User: A tryptophan set in a helix stands out among the leucines and arginines of a site on the polymerase beta nucleotidyltransferase domain-containing protein from Deinococci. What does this site ask of an 84-residue minibinder?

Target: MRAPEESLREVLARFPQVQAAFLFGSRAEGRARADSDWDLALLLSPEEPDPTLEVLGALVEAGLERVDLVLLHRAPPLLAFLAVKGKPVFLREGFDLGSYVSRVAREWWDTEPLLRVQREALKRRWLDPS

Starting binder: PPEYVKKGQELMDAAMNSKSLEERTELAQQLADHLKGLTKAEAMETMDSLNDVDQWTLFDILEEENPDLYEELISIIIKTYEVD

Reply: That residue is the target's Trp108, and the binder's Trp56, on helix 4, rests against it. Helix 5 meets target Pro76 and Leu79, and the binder's tail pairs with a target strand. Every structure and binding outcome here comes from a prediction model, with nothing measured. Each step is compared with the baseline, the best design so far.

User: What does changing the binder's glutamate 22 to tyrosine do?

Reply: It is computed to be neutral, so the baseline stays. Neither side chain at this helix 2 position keeps a contact with the target.

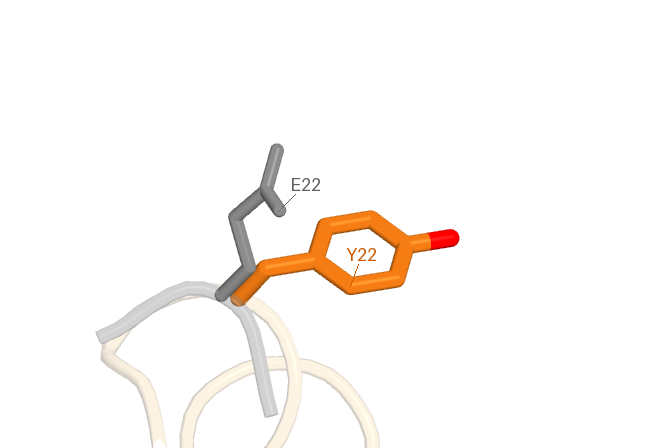
Glutamate 22 to tyrosine, with the old side chain gray and the new one orange; target residues, otherwise blue, are too distant to appear. Only one of the repeated predictions is pictured each time, with dashes for its possible hydrogen bonds; the discussion ignores those that don't recur across predictions.

User: And glutamate 82 to aspartate, in the tail?

Reply: The two are level by the score. Glutamate sits near the target's Asp39 and Asp68, which share its negative charge. The shorter aspartate clears Asp39 but still lies against Asp68, so some repulsion probably remains.

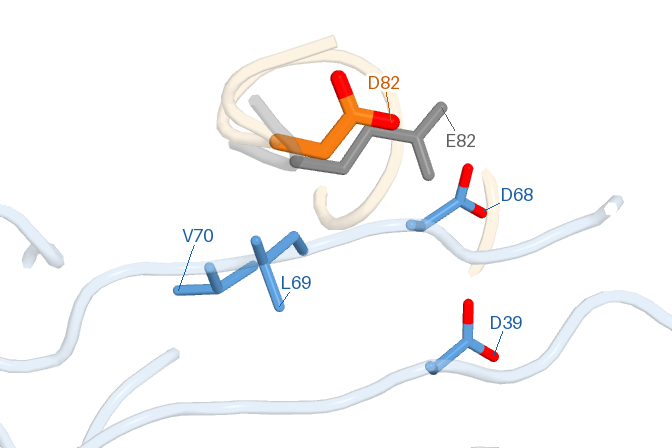
Glutamate 82 to aspartate, with target Asp39, Asp68, Leu69 and Val70.

User: What about methionine 16 to arginine, on helix 1?

Reply: The calculation is indifferent. Both side chains lean on target Leu122. Arginine also brings a positive charge near target Arg125, with no evident net cost.

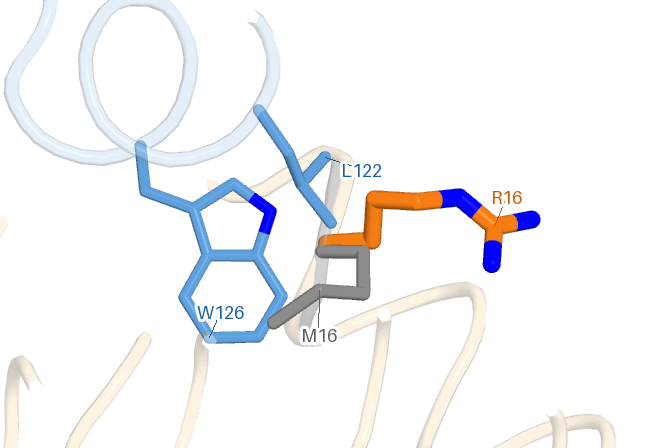
Methionine 16 to arginine beside target Leu122 and Trp126, with the old binder overlaid on the new pose.

User: How does tyrosine 81 to alanine fare?

Reply: It is predicted to destabilize the complex. The tyrosine ring, on helix 5, covers target Pro76 and Leu79. A methyl group is probably too small to replace it, although the variant cannot be placed reliably, leaving its contacts uncertain.

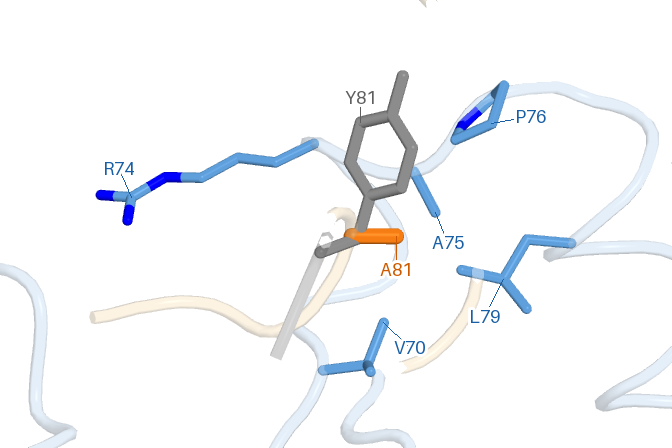
Tyrosine 81 to alanine, overlaid on the earlier pose, near target Arg74, Pro76 and Leu79.

User: What happens with aspartate 84 to asparagine, at the tail's tip?

Reply: This substitution is computed to be favorable and enters the baseline. Aspartate has no lasting contact, whereas asparagine rests on target Leu56 and hydrogen bonds to the backbone of Val67 and Leu69. Its neutral amide can both donate and accept hydrogen bonds, which plausibly suits a strand edge beside the acidic Asp68.

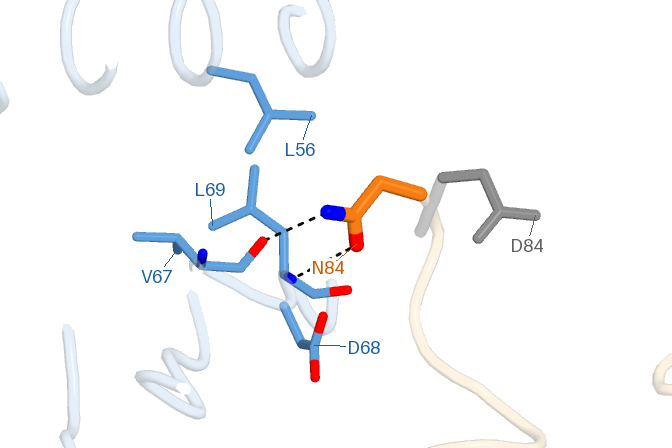
Aspartate 84 to asparagine, with target Leu56, Val67, Asp68 and Leu69.

User: Suppose helix 4 takes both threonine 57 to asparagine and aspartate 60 to glycine?

Reply: Predicted stability is about the same, and neither is kept. Asparagine preserves threonine's hydrogen bond to target Gln118 and touches Leu115, while glycine gives up the salt bridge to target Arg119. Other contacts come and go, so gains and losses may cancel.

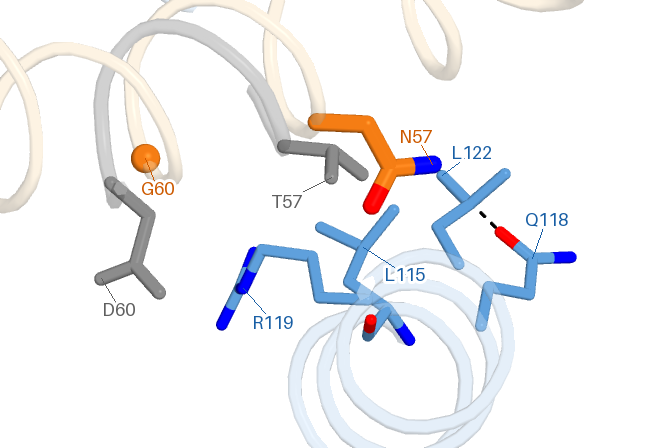
Threonine 57 to asparagine and aspartate 60 to glycine, with target Leu115, Gln118, Arg119 and Leu122.

User: And glutamate 71 to lysine, on helix 5?

Reply: The calculation disfavors it. Glutamate forms a salt bridge with target Arg31, despite the nearby Glu29. Lysine puts a positive charge against that arginine, likely turning attraction into repulsion.

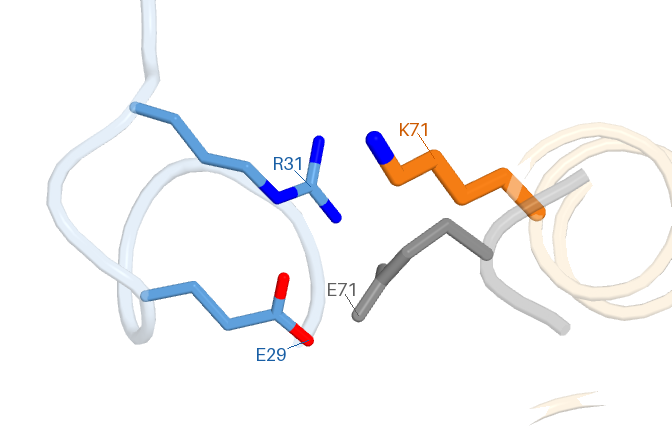
Glutamate 71 to lysine, with target Glu29 and Arg31.

User: What of aspartate 54 to leucine together with isoleucine 77 to glutamate?

Reply: The pair is inferior by the score. Position 54 trades a hydrogen bond to target Gln118 for contact with Leu122. Position 77 still meets target Leu79, but now sets a charge against that hydrophobic side chain. Either substitution could be responsible, and this step cannot separate them.

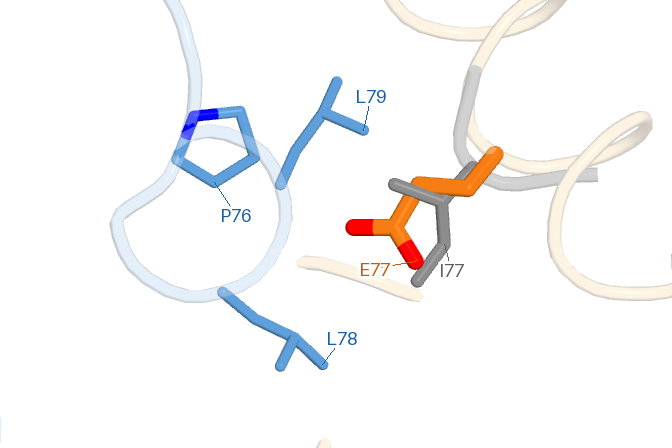
Isoleucine 77 to glutamate, with target Pro76, Leu78 and Leu79.

User: What does threonine 57 to asparagine do alone?

Reply: It is computed to be neutral, so threonine stays. Asparagine retains the hydrogen bond to target Gln118 and reaches Leu115 and Arg119, while the binder's Asp54 loses its own bond to Gln118. Since the result is similar with or without glycine at 60, the Asp60 salt bridge seems to add little in that setting.

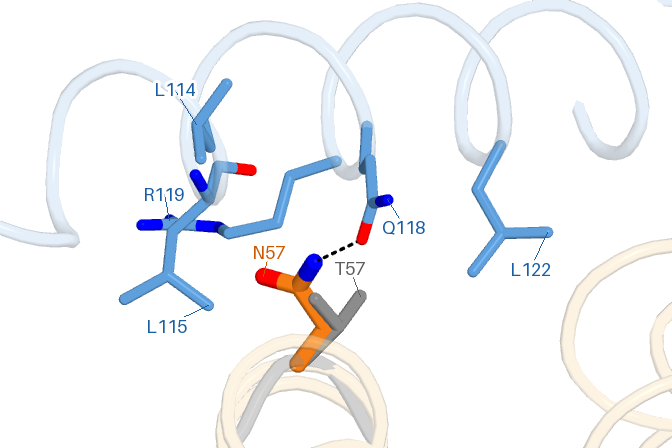
Threonine 57 to asparagine, with target Leu115, Gln118 and Arg119.

User: How about glutamate 82 to serine?

Reply: It is strongly favored by the calculation and joins Asn84 in the baseline. Serine still touches target Asp68, but without a negative charge. Aspartate shortens the side chain, keeps the charge and brings no gain, so relief of repulsion is the likely explanation.

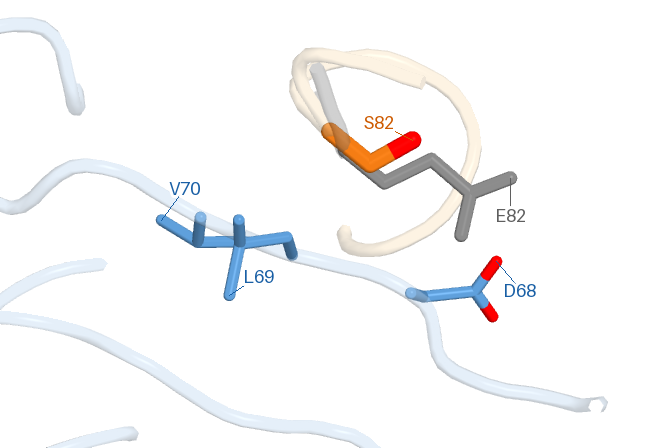
Glutamate 82 to serine, with target Asp68, Leu69 and Val70.

User: And glutamine 9 to isoleucine, on helix 1?

Reply: The variant ties with the baseline by the score and is set aside. Neither residue engages the target consistently.

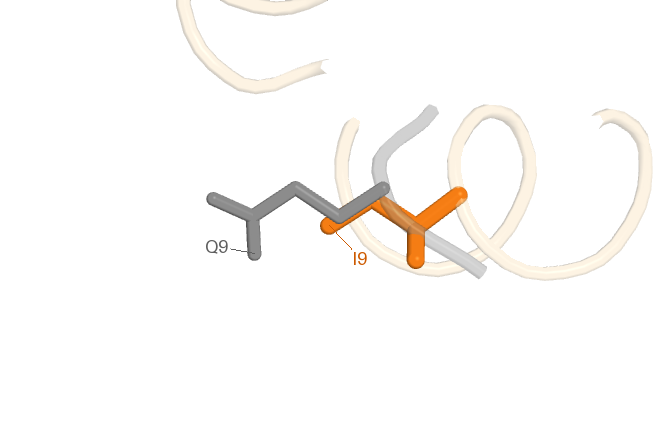
Glutamine 9 to isoleucine, with no target residue near enough to show.

User: What follows from asparagine 84 to lysine?

Reply: This is computed to be unfavorable. Lysine only grazes target Leu56, and the hydrogen bonds to the backbone of Val67 and Leu69 vanish. With both aspartate and lysine ranking below asparagine, the position appears to need the amide's fit more than a charge of either sign.

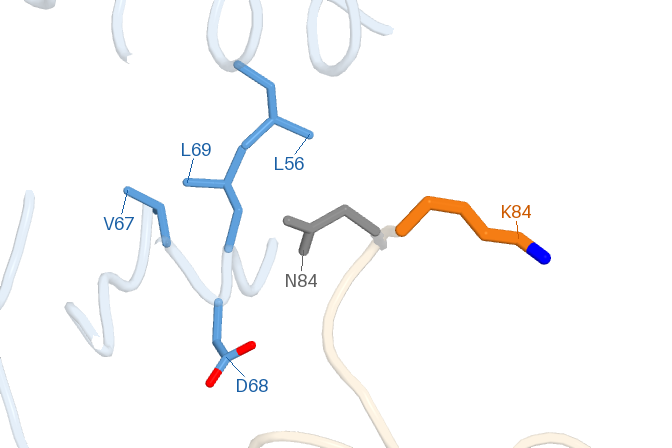
Asparagine 84 to lysine, with target Leu56, Val67, Asp68 and Leu69.

User: What about lysine 19 to valine, in the loop after helix 1?

Reply: The calculation has no real preference, and lysine stays. Both residues merely brush target Arg125 and Trp126. The binder's Ser18 gains a backbone hydrogen bond to Arg125, without apparent benefit.

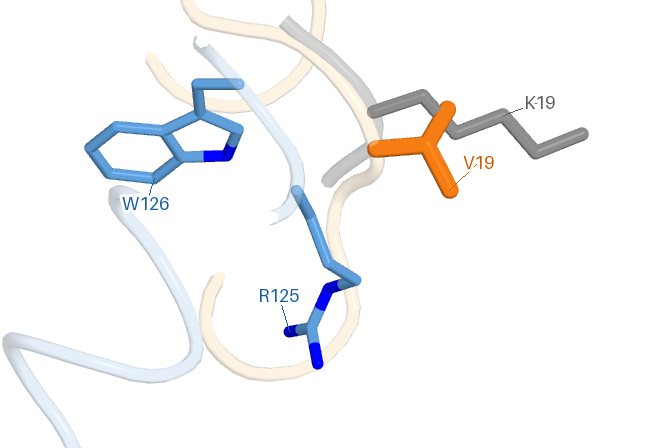
Lysine 19 to valine, with target Arg125 and Trp126.

User: And valine 83 to phenylalanine, in the tail?

Reply: It is predicted to destabilize the complex. Valine nestles among target Thr52, Leu69 and Leu71. Phenylalanine keeps the backbone hydrogen bond to Leu69 but packs only against Thr52, and the neighboring Asn84 loses its hold on target Leu56 and Val67, though it gains a bond to Asp68. The ring seems too bulky for this spot.

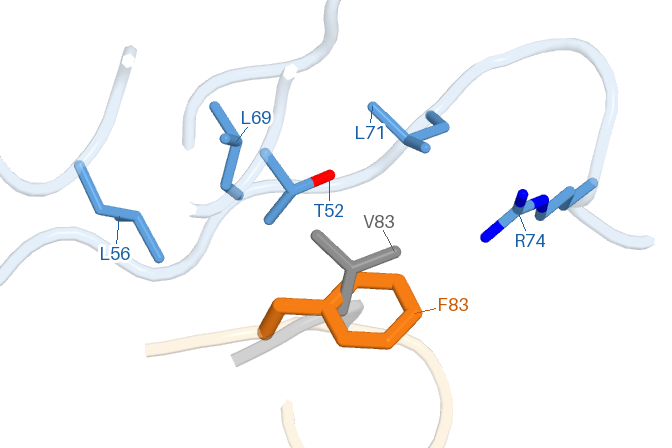
Valine 83 to phenylalanine, with target Thr52, Leu56, Leu69 and Leu71.

User: How does alanine 15 to glutamine turn out?

Reply: It is far inferior by the score. Alanine, on helix 1, makes only glancing contact with target Leu122, and glutamine has no persistent contact. That small difference does not explain so large a drop.

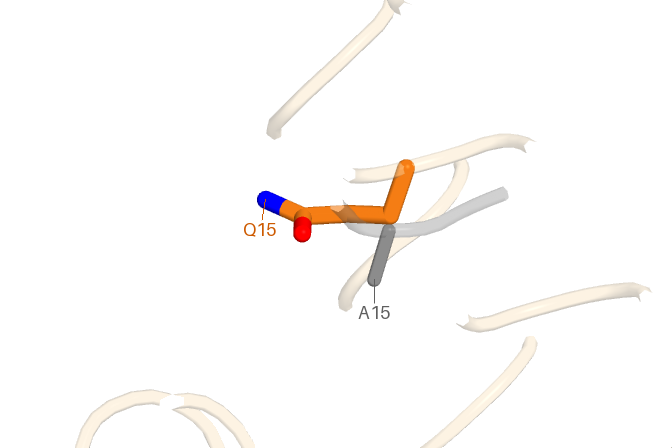
Alanine 15 to glutamine, with the old binder overlaid on the new pose and no target residue in range.

User: What about tyrosine 81 to glutamate?

Reply: The calculation strongly disfavors it. Glutamate still reaches target Pro76 and Leu79, but a carboxylate is probably a poor substitute for a ring on that nonpolar surface. Farther away, the binder's Met16, Val53 and Asp54 each lose a contact. Together with the alanine result, this suggests that both size and hydrophobic character matter here.

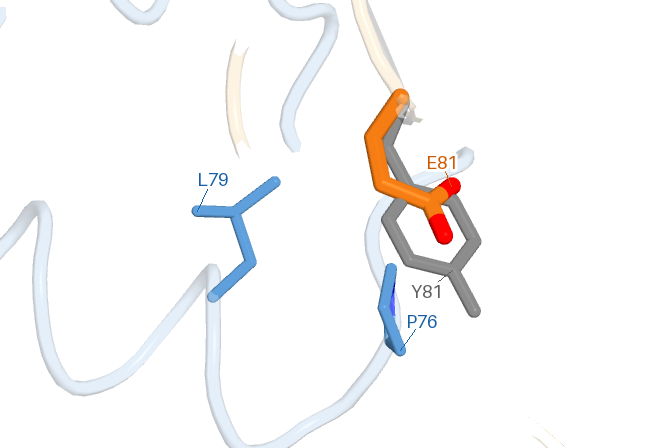
Tyrosine 81 to glutamate, with target Pro76 and Leu79.

User: And arginine 24 to phenylalanine, on helix 2?

Reply: This step is predicted to stabilize the complex and is carried forward. Both residues lie against target Trp126, but a rigid, uncharged ring may suit the indole better, especially on a target helix rich in positive charges. The binder's Met16 and Asp60 also gain contacts with target Gln118 and Leu115, respectively, while Glu63 loses its salt bridge to target Lys85.

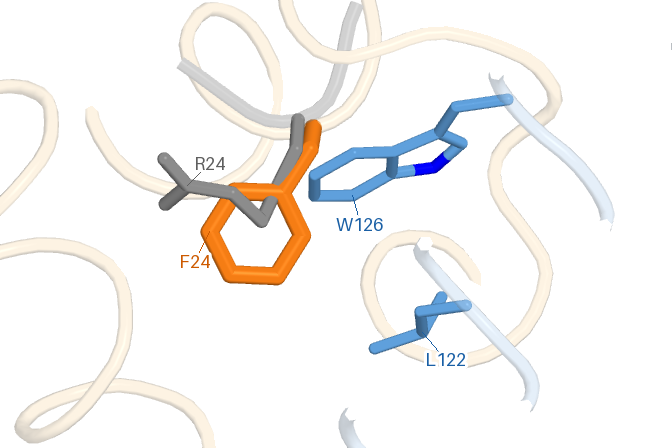
Arginine 24 to phenylalanine, with target Leu122 and Trp126.

User: What if helix 5 takes isoleucine 74 to valine and isoleucine 77 to methionine?

Reply: The pair is superior by the score, and both enter the baseline. The smaller valine draws back from target Leu82, which the binder's Phe59 now touches. Methionine spans target Leu78 and Leu79, where isoleucine meets only Leu79, and the Glu63 salt bridge returns. Better packing across these leucines is plausible, but neither substitution can be credited alone.

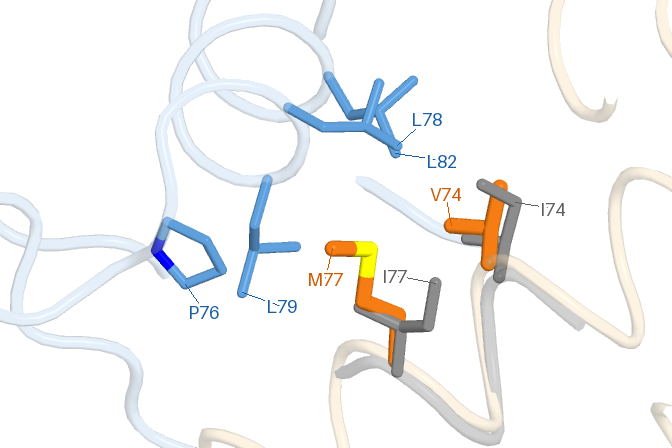
Isoleucine 74 to valine and isoleucine 77 to methionine, with target Pro76, Leu78, Leu79 and Leu82.

User: Which design ranks highest overall?

Reply: The one carrying Phe24, Val74, Met77, Ser82 and Asn84. It is far superior to the start by the score, and its interface is predicted with confidence.

Its sequence: PPEYVKKGQELMDAAMNSKSLEEFTELAQQLADHLKGLTKAEAMETMDSLNDVDQWTLFDILEEENPDLYEELVSIMIKTYSVN

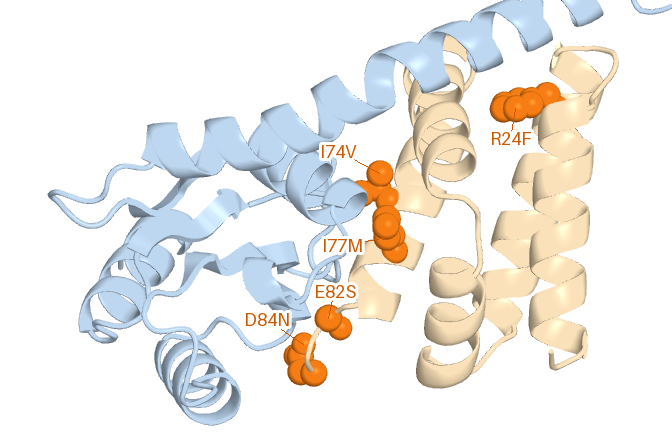
The whole final complex, with the target pale blue, the binder pale orange and side chains that differ from the start as orange spheres.

User: So what does this target want from a binder?

Reply: Along the target strand around Asp68, the predictions favor an uncharged tail: a small polar residue at binder position 82, a compact hydrophobic one at 83, and an amide at 84 that can hydrogen bond to the backbone.

Over target Pro76, Leu78, Leu79 and Leu82, they favor hydrophobic cover from Tyr81 and Phe59, with Met77 and Val74 taken as a pair. Against target Trp126, they prefer an aromatic ring at 24, and beside target Arg31, an acid at 71. Trp56 sits among target Pro77, Leu78, Phe81, Trp108 and Thr111 and looks central, although no substitution tests it. At 57, either threonine or asparagine supplies the hydrogen bond to target Gln118.

The predictions argue against an acid at 82, a charge at 84, a bulky ring at 83, a tiny or acidic residue at 81, lysine at 71, and glutamine in place of the small alanine at 15.